The hard part of this site is that it asks for two kinds of chemistry at once. Aromatic rings, prolines and aliphatic side chains want a greasy partner, while acidic and basic residues sit close by and want opposite charges. A binder has to serve both without leaving a charge stranded or facing its own kind. The target is CSON013203 protein from the biting midge Culicoides sonorensis, and the binder is a 73-residue helical miniprotein. Every structure and every outcome below comes from computation, and no experiment has checked any of them.

Target sequence: MKLLILFLSISMKIKFLNSFGEFIPIMEEDFESCTSDKKYHRADLSNFKLITGKDRVFANGTVKFLKNIKSPWKVNFTTERMVNGVWQKGDVNRVMDDFCISKKNPSEPSYIVSKYIKDCPIKAGDIQEFKMVPTSVLPAYLPSDYRGEWRFYARSTYSDSKDGQVEDCSVISLEVMQK
Starting binder sequence: SEEKEEKILEVIEEAVEYFRFMAEMAEEVREKLDDSDDDEEKEELEDQLPFIPALMKIIADYFIRKLEEILSQ

In silico complex, binder last:
Amino acid sequence: MKLLILFLSISMKIKFLNSFGEFIPIMEEDFESCTSDKKYHRADLSNFKLITGKDRVFANGTVKFLKNIKSPWKVNFTTERMVNGVWQKGDVNRVMDDFCISKKNPSEPSYIVSKYIKDCPIKAGDIQEFKMVPTSVLPAYLPSDYRGEWRFYARSTYSDSKDGQVEDCSVISLEVMQK
Amino acid sequence: SEEKEEKILEVIEEAVEYFRFMAEMAEEVREKLDDSDDDEEKEELEDQLPFIPALMKIIADYFIRKLEEILSQ
């Protein structure tokens, strides 16, 4: 009985390790604006970085708010993956209908960073500082299929964006590597 | 089909193993947090707790997509 339970536990861990791995993200580039004019219009990420440290990823720098932001603030996260030399749509995607609310939700993947951002309403001229704030704990247990190069996009539509159009777009490139 | 059923079962077994493992990790982090008297360690552990269920949500979608692929064959 005790030996069978131990064997089953070890077998499950071995099978799990073959299908999943311990992964770290390697930041290859800084955030860039992906709007057609290559500018940030409300949340300026020009001085905001994600830094891969030894055992975690850190957020460092500032986010400058160029205009007022109030609820709802829609954020659409999407990804791309490099597959056989071609960028394809990734399968990690999330729509937050109102980031002003979602930023307070501990169940959101962004919470570890978003909890530091000032609550809505945000006023033009507000600045959010980050002083090496941990954003994840490394390694992350991910499917082995997730290995490789990724682009992460965040597209924002604000409560008063013209015609409900995306007003801000940011992109960052990273590599998911097995530790 | 018999092949399809076998593939579905494999995905379900993988998912059960993953979520059991992640639940054990969350329990371990919570126990360490309760036992810690170091403020810096407590802050790090408090940051880990929300990350675990957030990752589980992402991987739940991964398993759903794997099942959808099998069913579409």

In the starting model, two binder helices do the work. On helix 1, Glu14 hydrogen-bonds to target Ser19, while Tyr18 and Phe21 lie against target Phe16, with Tyr18 also on Phe20 and Phe21 on Tyr141. On helix 2, Glu44 pairs with target Arg56 but sits uncomfortably near target Asp55. Asp47 pairs with target Lys115, Ile59 and Tyr62 cover target Pro143, and Arg65 pairs with target Asp91. This is the first working design, and each later one is compared with the best so far.

The first design carries Glu44Asp and Arg65Lys, both on helix 2. Following these substitutions, the binder–target complex shows essentially unchanged predicted binding, so the working design stays as it was. Asp44 keeps the salt bridge to target Arg56. At position 65, arginine makes a salt bridge and a backbone hydrogen bond to target Asp91, plus a hydrogen bond to target Tyr146; lysine keeps only packing against Asp91. Both swaps preserve charge, which may be why so little changes overall.

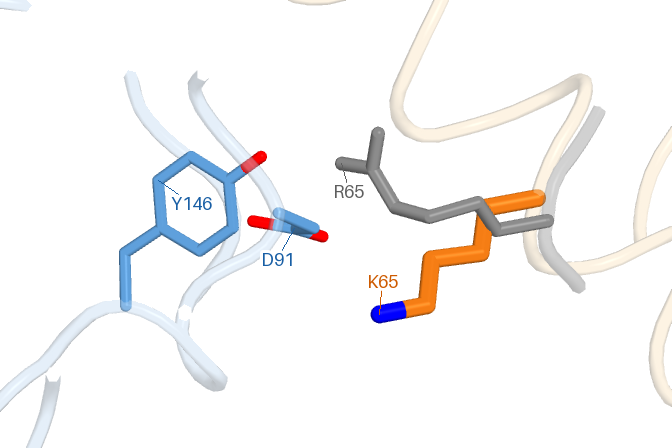
Close-up of Arg65Lys near target Asp91 and Tyr146, with the old side chain in gray, the new one in orange and the target's residues in blue. In every panel, a dashed line is a polar contact in that particular model; some don't hold up in repeat predictions, and the text doesn't count them.

The next design pairs Asp47Pro with Ile59Tyr, again on helix 2. Mutant Asp47Pro/Ile59Tyr; predicted target binding is diminished, and neither substitution is kept. Before the change, Asp47 packs on target Ile112 and pairs with Lys115, while Ile59 sits against target Phe20 and Pro143. The new model is too uncertain to read contacts from. Proline cannot replace the lost negative charge and tends to disrupt helices, a plausible contributor, though the tyrosine may share the blame.

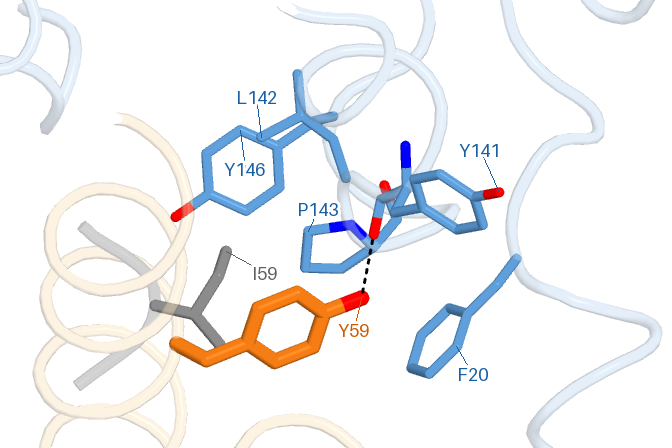
Close-up of Ile59Tyr, with target Phe20, Tyr141, Leu142, Pro143 and Tyr146 drawn.

Now Glu17Gln and Phe21Trp on helix 1, together with Tyr62Asn on helix 2. The outcome of this trio for engagement of the target is a predicted loss, and the working design is unchanged. Glu17 had been lying against target Met12 and Lys15, Phe21 against Phe16 and Tyr141, and Tyr62 against Pro143 and Tyr146 with a hydrogen bond to Asp145. The replacements have no reliably placed contacts. Asparagine lacks tyrosine's ring, so poorer cover for the greasy residues is one likely factor, but the three changes cannot be separated.

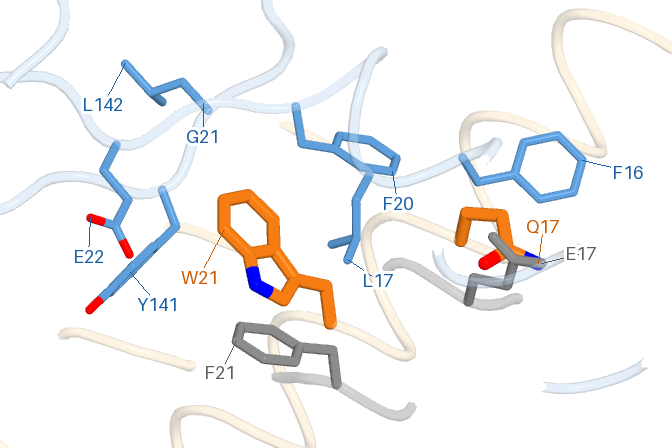
Close-up of Phe21Trp and Glu17Gln, with target Phe16, Leu17, Phe20, Gly21, Glu22, Tyr141 and Leu142 drawn.

Two helix 1 positions change next: Glu14Asp and Met25Lys. Under this pair, predicted affinity for the target goes up, and both substitutions carry forward into the working design. Asp14 keeps the hydrogen bond to target Ser19 but gives up packing on Ser19 and Phe20. Lys25 loses the methionine's contact with target Tyr141 and finds no lasting replacement. Elsewhere, binder Lys66 now forms a salt bridge with target Asp145. That new pairing of opposite charges may help, although the model doesn't show which substitution brings it about.

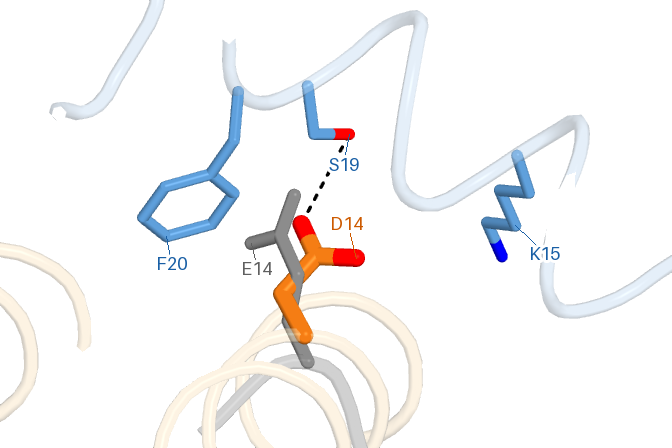
Close-up of Glu14Asp, with target Lys15, Ser19 and Phe20 drawn.

On top of that comes a design with Phe21Tyr on helix 1 and Lys57Tyr and Ile58Val on helix 2. Following these substitutions, the complex shows impaired predicted binding, and none is retained. Tyr21 still packs on target Tyr141 but no longer on Phe16. Lys57 had only a glancing contact with target Ser107, and Tyr57 has nothing stable. Val58 holds on to target Val92 but drops Pro109. Valine is smaller than isoleucine, which fits that last loss; whether it drives the result is unclear.

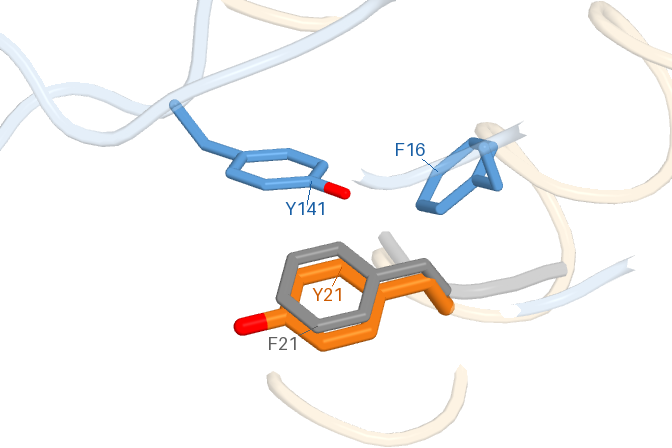
Close-up of Phe21Tyr, with target Phe16 and Tyr141 drawn.

The following design combines Tyr18Glu and Phe21Met on helix 1 with Tyr62Leu on helix 2. Mutant Tyr18Glu/Phe21Met/Tyr62Leu; predicted target binding is greatly diminished, and the working design stands. Tyr18 had packed on target Phe20 and Tyr141 and hydrogen-bonded to the backbone of Tyr141. Phe21 had covered Phe16 and Tyr141, and Tyr62 had combined packing on Pro143 and Tyr146 with a hydrogen bond to Asp145. No dependable contacts can be read for the replacements. All three aromatic rings disappear together, and a charged glutamate is a poor substitute among target aromatics, so the large drop is unsurprising.

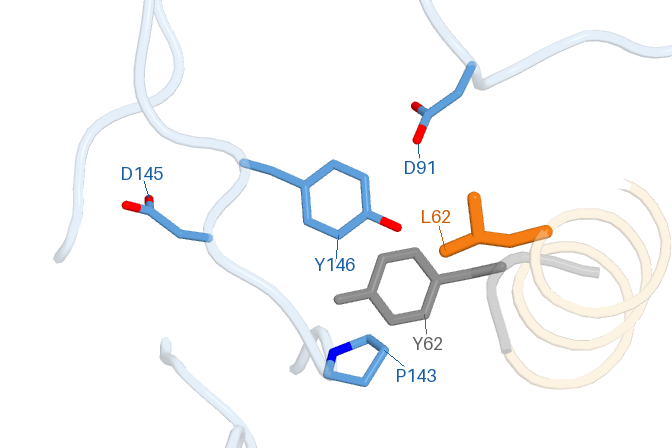
Close-up of Tyr62Leu, with target Asp91, Pro143, Asp145 and Tyr146 drawn.

Helix 2 then takes Glu44Lys and Phe51Met. The outcome of the pair for engagement of the target is a large predicted improvement, and both join the working design. Glu44 was doing little beyond grazing target Arg56. Lys44 packs on target Asp55 and Val137 and makes a salt bridge with Asp55. Met51 moves from target Ile112 to Ser136 and Val137. Around them, binder Asp47 picks up a salt bridge with Arg56, and Leu55 packs on Leu142. Putting a positive charge beside Asp55 is the simplest partial explanation, but methionine's share is not isolated.

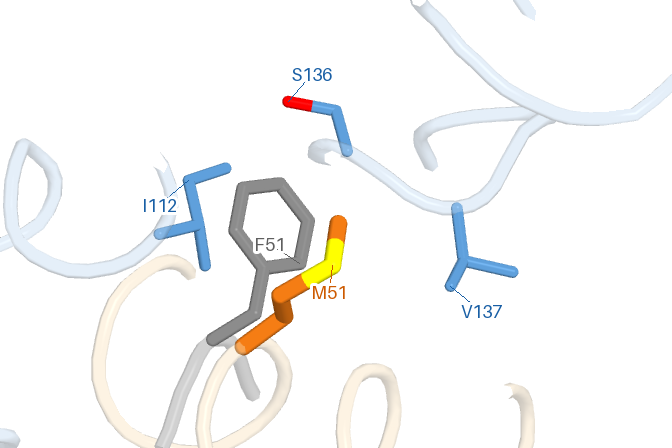
Close-up of Phe51Met, with target Ile112, Ser136 and Val137 drawn.

With lysine now in place, the next design tests Lys44Phe alongside Pro50Ile, both on helix 2. Under this pair, predicted affinity holds steady, and the working design keeps Lys44 and Pro50. Phe44 gives up the salt bridge to target Asp55 but packs on Asp55, Arg56 and Val137. Ile50 trades a slight brush with target Pro106 for packing on Ile112. Asp14 loses its packing on Phe20, and Ile59 loses Tyr146. Extra nonpolar contact may be roughly paying for the missing charge pair.

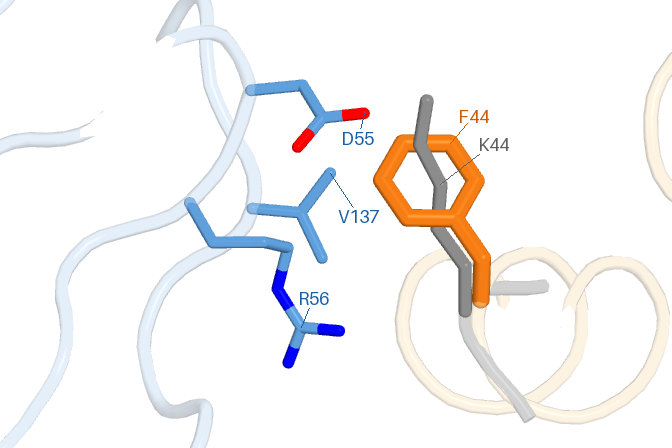
Close-up of Lys44Phe, with target Asp55, Arg56 and Val137 drawn.

Asp47Gln and Ala54Gly come next, also on helix 2. Following them, the complex shows severely impaired predicted binding, and both are dropped. Asp47 had salt bridges to target Arg56 and Lys115. Gln47 offers hydrogen bonds instead, to Arg56, Tyr116 and the backbone of Pro134. Gly54 retains only a light touch on target Ser107 and Pro109, where alanine had packed on Pro109. Glutamine is neutral and cannot balance two basic residues, a likely part of the loss, though glycine's helix-loosening tendency could add to it.

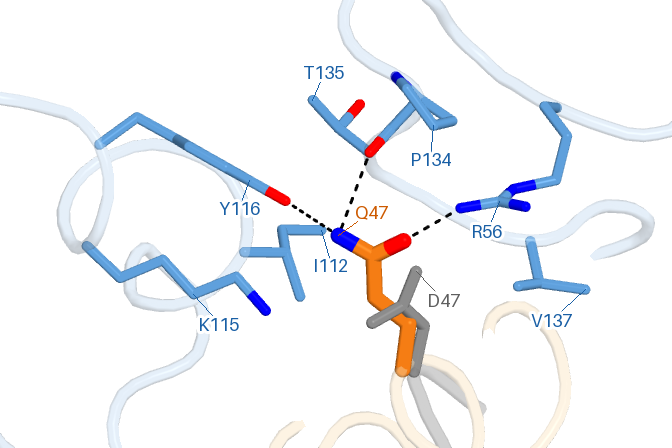
Close-up of Asp47Gln, with target Arg56, Ile112, Lys115, Tyr116, Pro134, Thr135 and Val137 drawn.

A more scattered set follows: Glu5Arg on helix 1, with Leu55Asn and Phe63Tyr on helix 2. Mutant Glu5Arg/Leu55Asn/Phe63Tyr; predicted target binding is enhanced, and all three carry forward. Position 5 has no stable target contact before or after. Asn55 loses leucine's packing on target Leu142, and Tyr63 swaps packing on Phe20 for a faint contact with Pro143. Elsewhere, Asp14 shifts from Phe20 to Ser19, while Glu17 and Phe21 now pack on Phe20; Phe21 leaves Phe16, and Glu13 loses its salt bridge to Lys15. The contacts at the changed positions don't explain the gain.

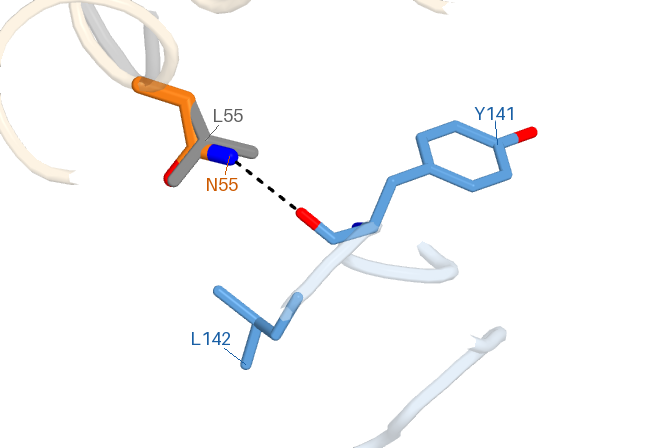
Close-up of Leu55Asn, with target Tyr141 and Leu142 drawn.

Next are Asp34Ala on helix 1 and Lys44Phe and Lys57Glu on helix 2. The outcome of this trio for engagement of the target is a large predicted loss, so the working design remains. Phe44 keeps the packing on target Val137 but loses the salt bridge to Asp55. Positions 34 and 57 have no stable target contact in either version, and Arg65 loses its hydrogen bond to the backbone of Asp91. The missing charge pair may contribute, but the contacts don't account for so large a drop.

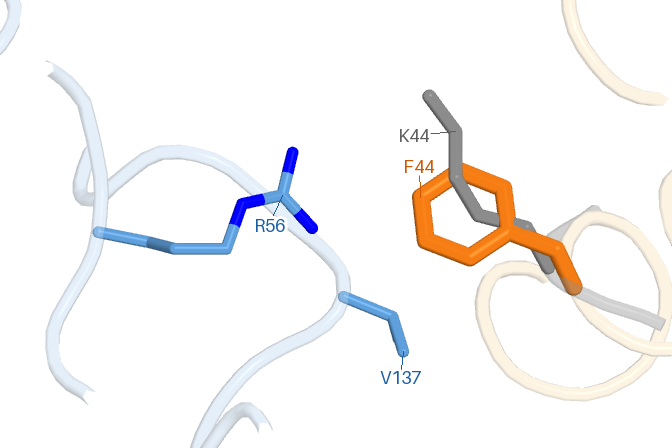
Close-up of Lys44Phe, with the old binder laid onto the new pose and target Arg56 and Val137 drawn.

Lys66Thr and Glu69Lys alter the far end of helix 2. Under this pair, predicted affinity goes down sharply, and neither is adopted. Lys66 had a salt bridge with target Asp145; Thr66 has no stable contact. Position 69 touches nothing consistently before or after. Tyr62 also loses its hydrogen bond to Asp145, despite new contacts from Asp14 to Lys15 and Ala54 to Pro109. Threonine carries no charge to pair with Asp145, which probably matters here, although Glu69Lys is not ruled out.

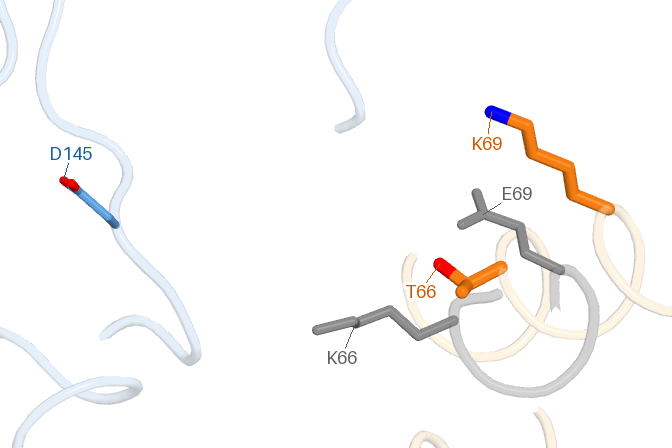
Close-up of Lys66Thr and Glu69Lys, with target Asp145 drawn.

The next combination is Asp35Asn on helix 1 with Lys44Phe and Ile59Gly on helix 2. Following these changes, the complex shows impaired predicted binding, and the working design is kept. Phe44 again replaces the Asp55 salt bridge with packing on Asp55, Arg56 and Val137. Ile59 had packed on target Pro143 and Tyr146; Gly59 barely reaches Pro143. Position 35 makes no stable contact either way. Glycine has no side chain to cover that greasy patch, a reasonable suspect but not an isolated one.

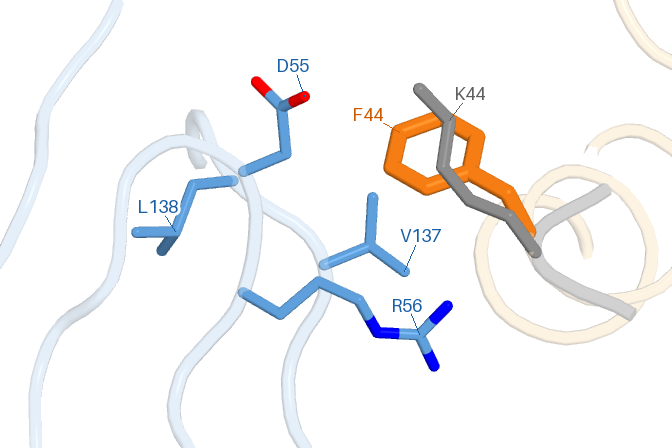
Close-up of Lys44Phe, with target Asp55, Arg56, Val137 and Leu138 drawn.

Lys44Phe then returns with Pro50Ile, this time in the updated working design. Mutant Lys44Phe/Pro50Ile; predicted target binding is preserved, with no reason to replace the working design. Phe44 exchanges the Asp55 salt bridge for wider packing on Asp55, Arg56 and Val137. Ile50, like proline, makes only light contact, now spread over target Pro106, Glu108 and Tyr111. Ala54 gains packing on Pro109, while Arg65 loses its hydrogen bond to the backbone of Asp91. As before, added nonpolar contact may offset the lost charge pairing.

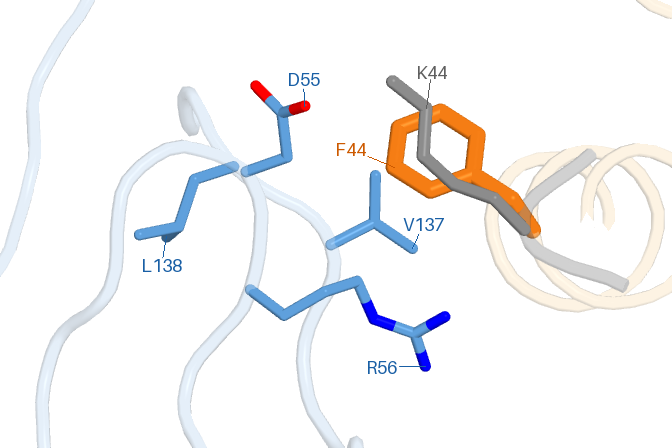
Close-up of Lys44Phe in the updated working design, with target Asp55, Arg56, Val137 and Leu138 drawn.

Finally, Glu17Gly on helix 1 meets Gln48Ile on helix 2. The outcome of this pair for engagement of the target is a large predicted loss, and neither is kept. Glu17 had packed on target Phe20 and Gln48 on Val137; the new model places neither replacement reliably. Glycine removes the whole side chain at 17 and tends to loosen helices, so it may well contribute, but the isoleucine's effect cannot be split off.

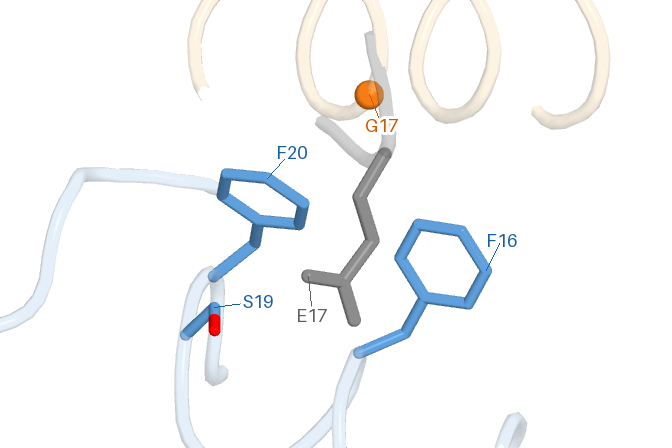
Close-up of Glu17Gly, with target Phe16, Ser19 and Phe20 drawn.

The overall best is therefore the working design carrying Glu5Arg, Glu14Asp, Met25Lys, Glu44Lys, Phe51Met, Leu55Asn and Phe63Tyr. It is predicted to bind far better than the starting binder, with a confidently modelled interface.

Final binder sequence: SEEKREKILEVIEDAVEYFRFMAEKAEEVREKLDDSDDDEEKEKLEDQLPMIPANMKIIADYYIRKLEEILSQ

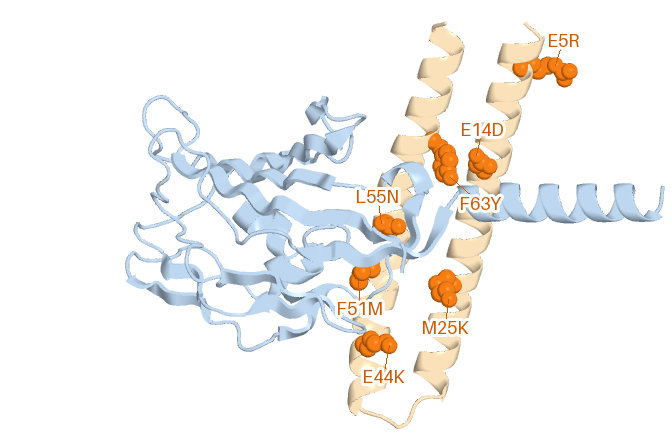
The whole final complex, with the target in pale blue, the binder in pale orange and the side chains that differ from the start as orange spheres.

So what does this target want? The predictions favor aromatic side chains at binder positions 18, 21 and 62, facing target Phe20, Tyr141, Pro143 and Tyr146. Tyrosine suits 18 and 62, where it also hydrogen-bonds; phenylalanine is the best seen at 21, since tryptophan, tyrosine and methionine all appear in losing combinations. Isoleucine at 59 covers Pro143 and Tyr146, and methionine at 51 fits beside Ser136 and Val137.

Charge needs equal care. The predictions favor an acid at 47 for target Arg56 and Lys115, lysine at 66 for Asp145, and a basic residue at 65 for Asp91, where arginine makes more contacts but lysine is tolerated in the one pair containing it. Aspartate at 14 serves Ser19. Lysine at 44 answers Asp55, although phenylalanine there holds level when paired with Pro50Ile. Glutamate at 17 is worth keeping, as both glutamine and glycine sit in losing sets.

What to avoid, on the same evidence, is neutralizing 47 or 66, stripping the rings from 18 and 62, or putting glycine at 17, 54 or 59. Most of these changes were made in company, so treat them as strong suspicions rather than isolated effects. Residues without target contacts also deserve caution: some combinations involving them shift the prediction in ways the interface doesn't explain.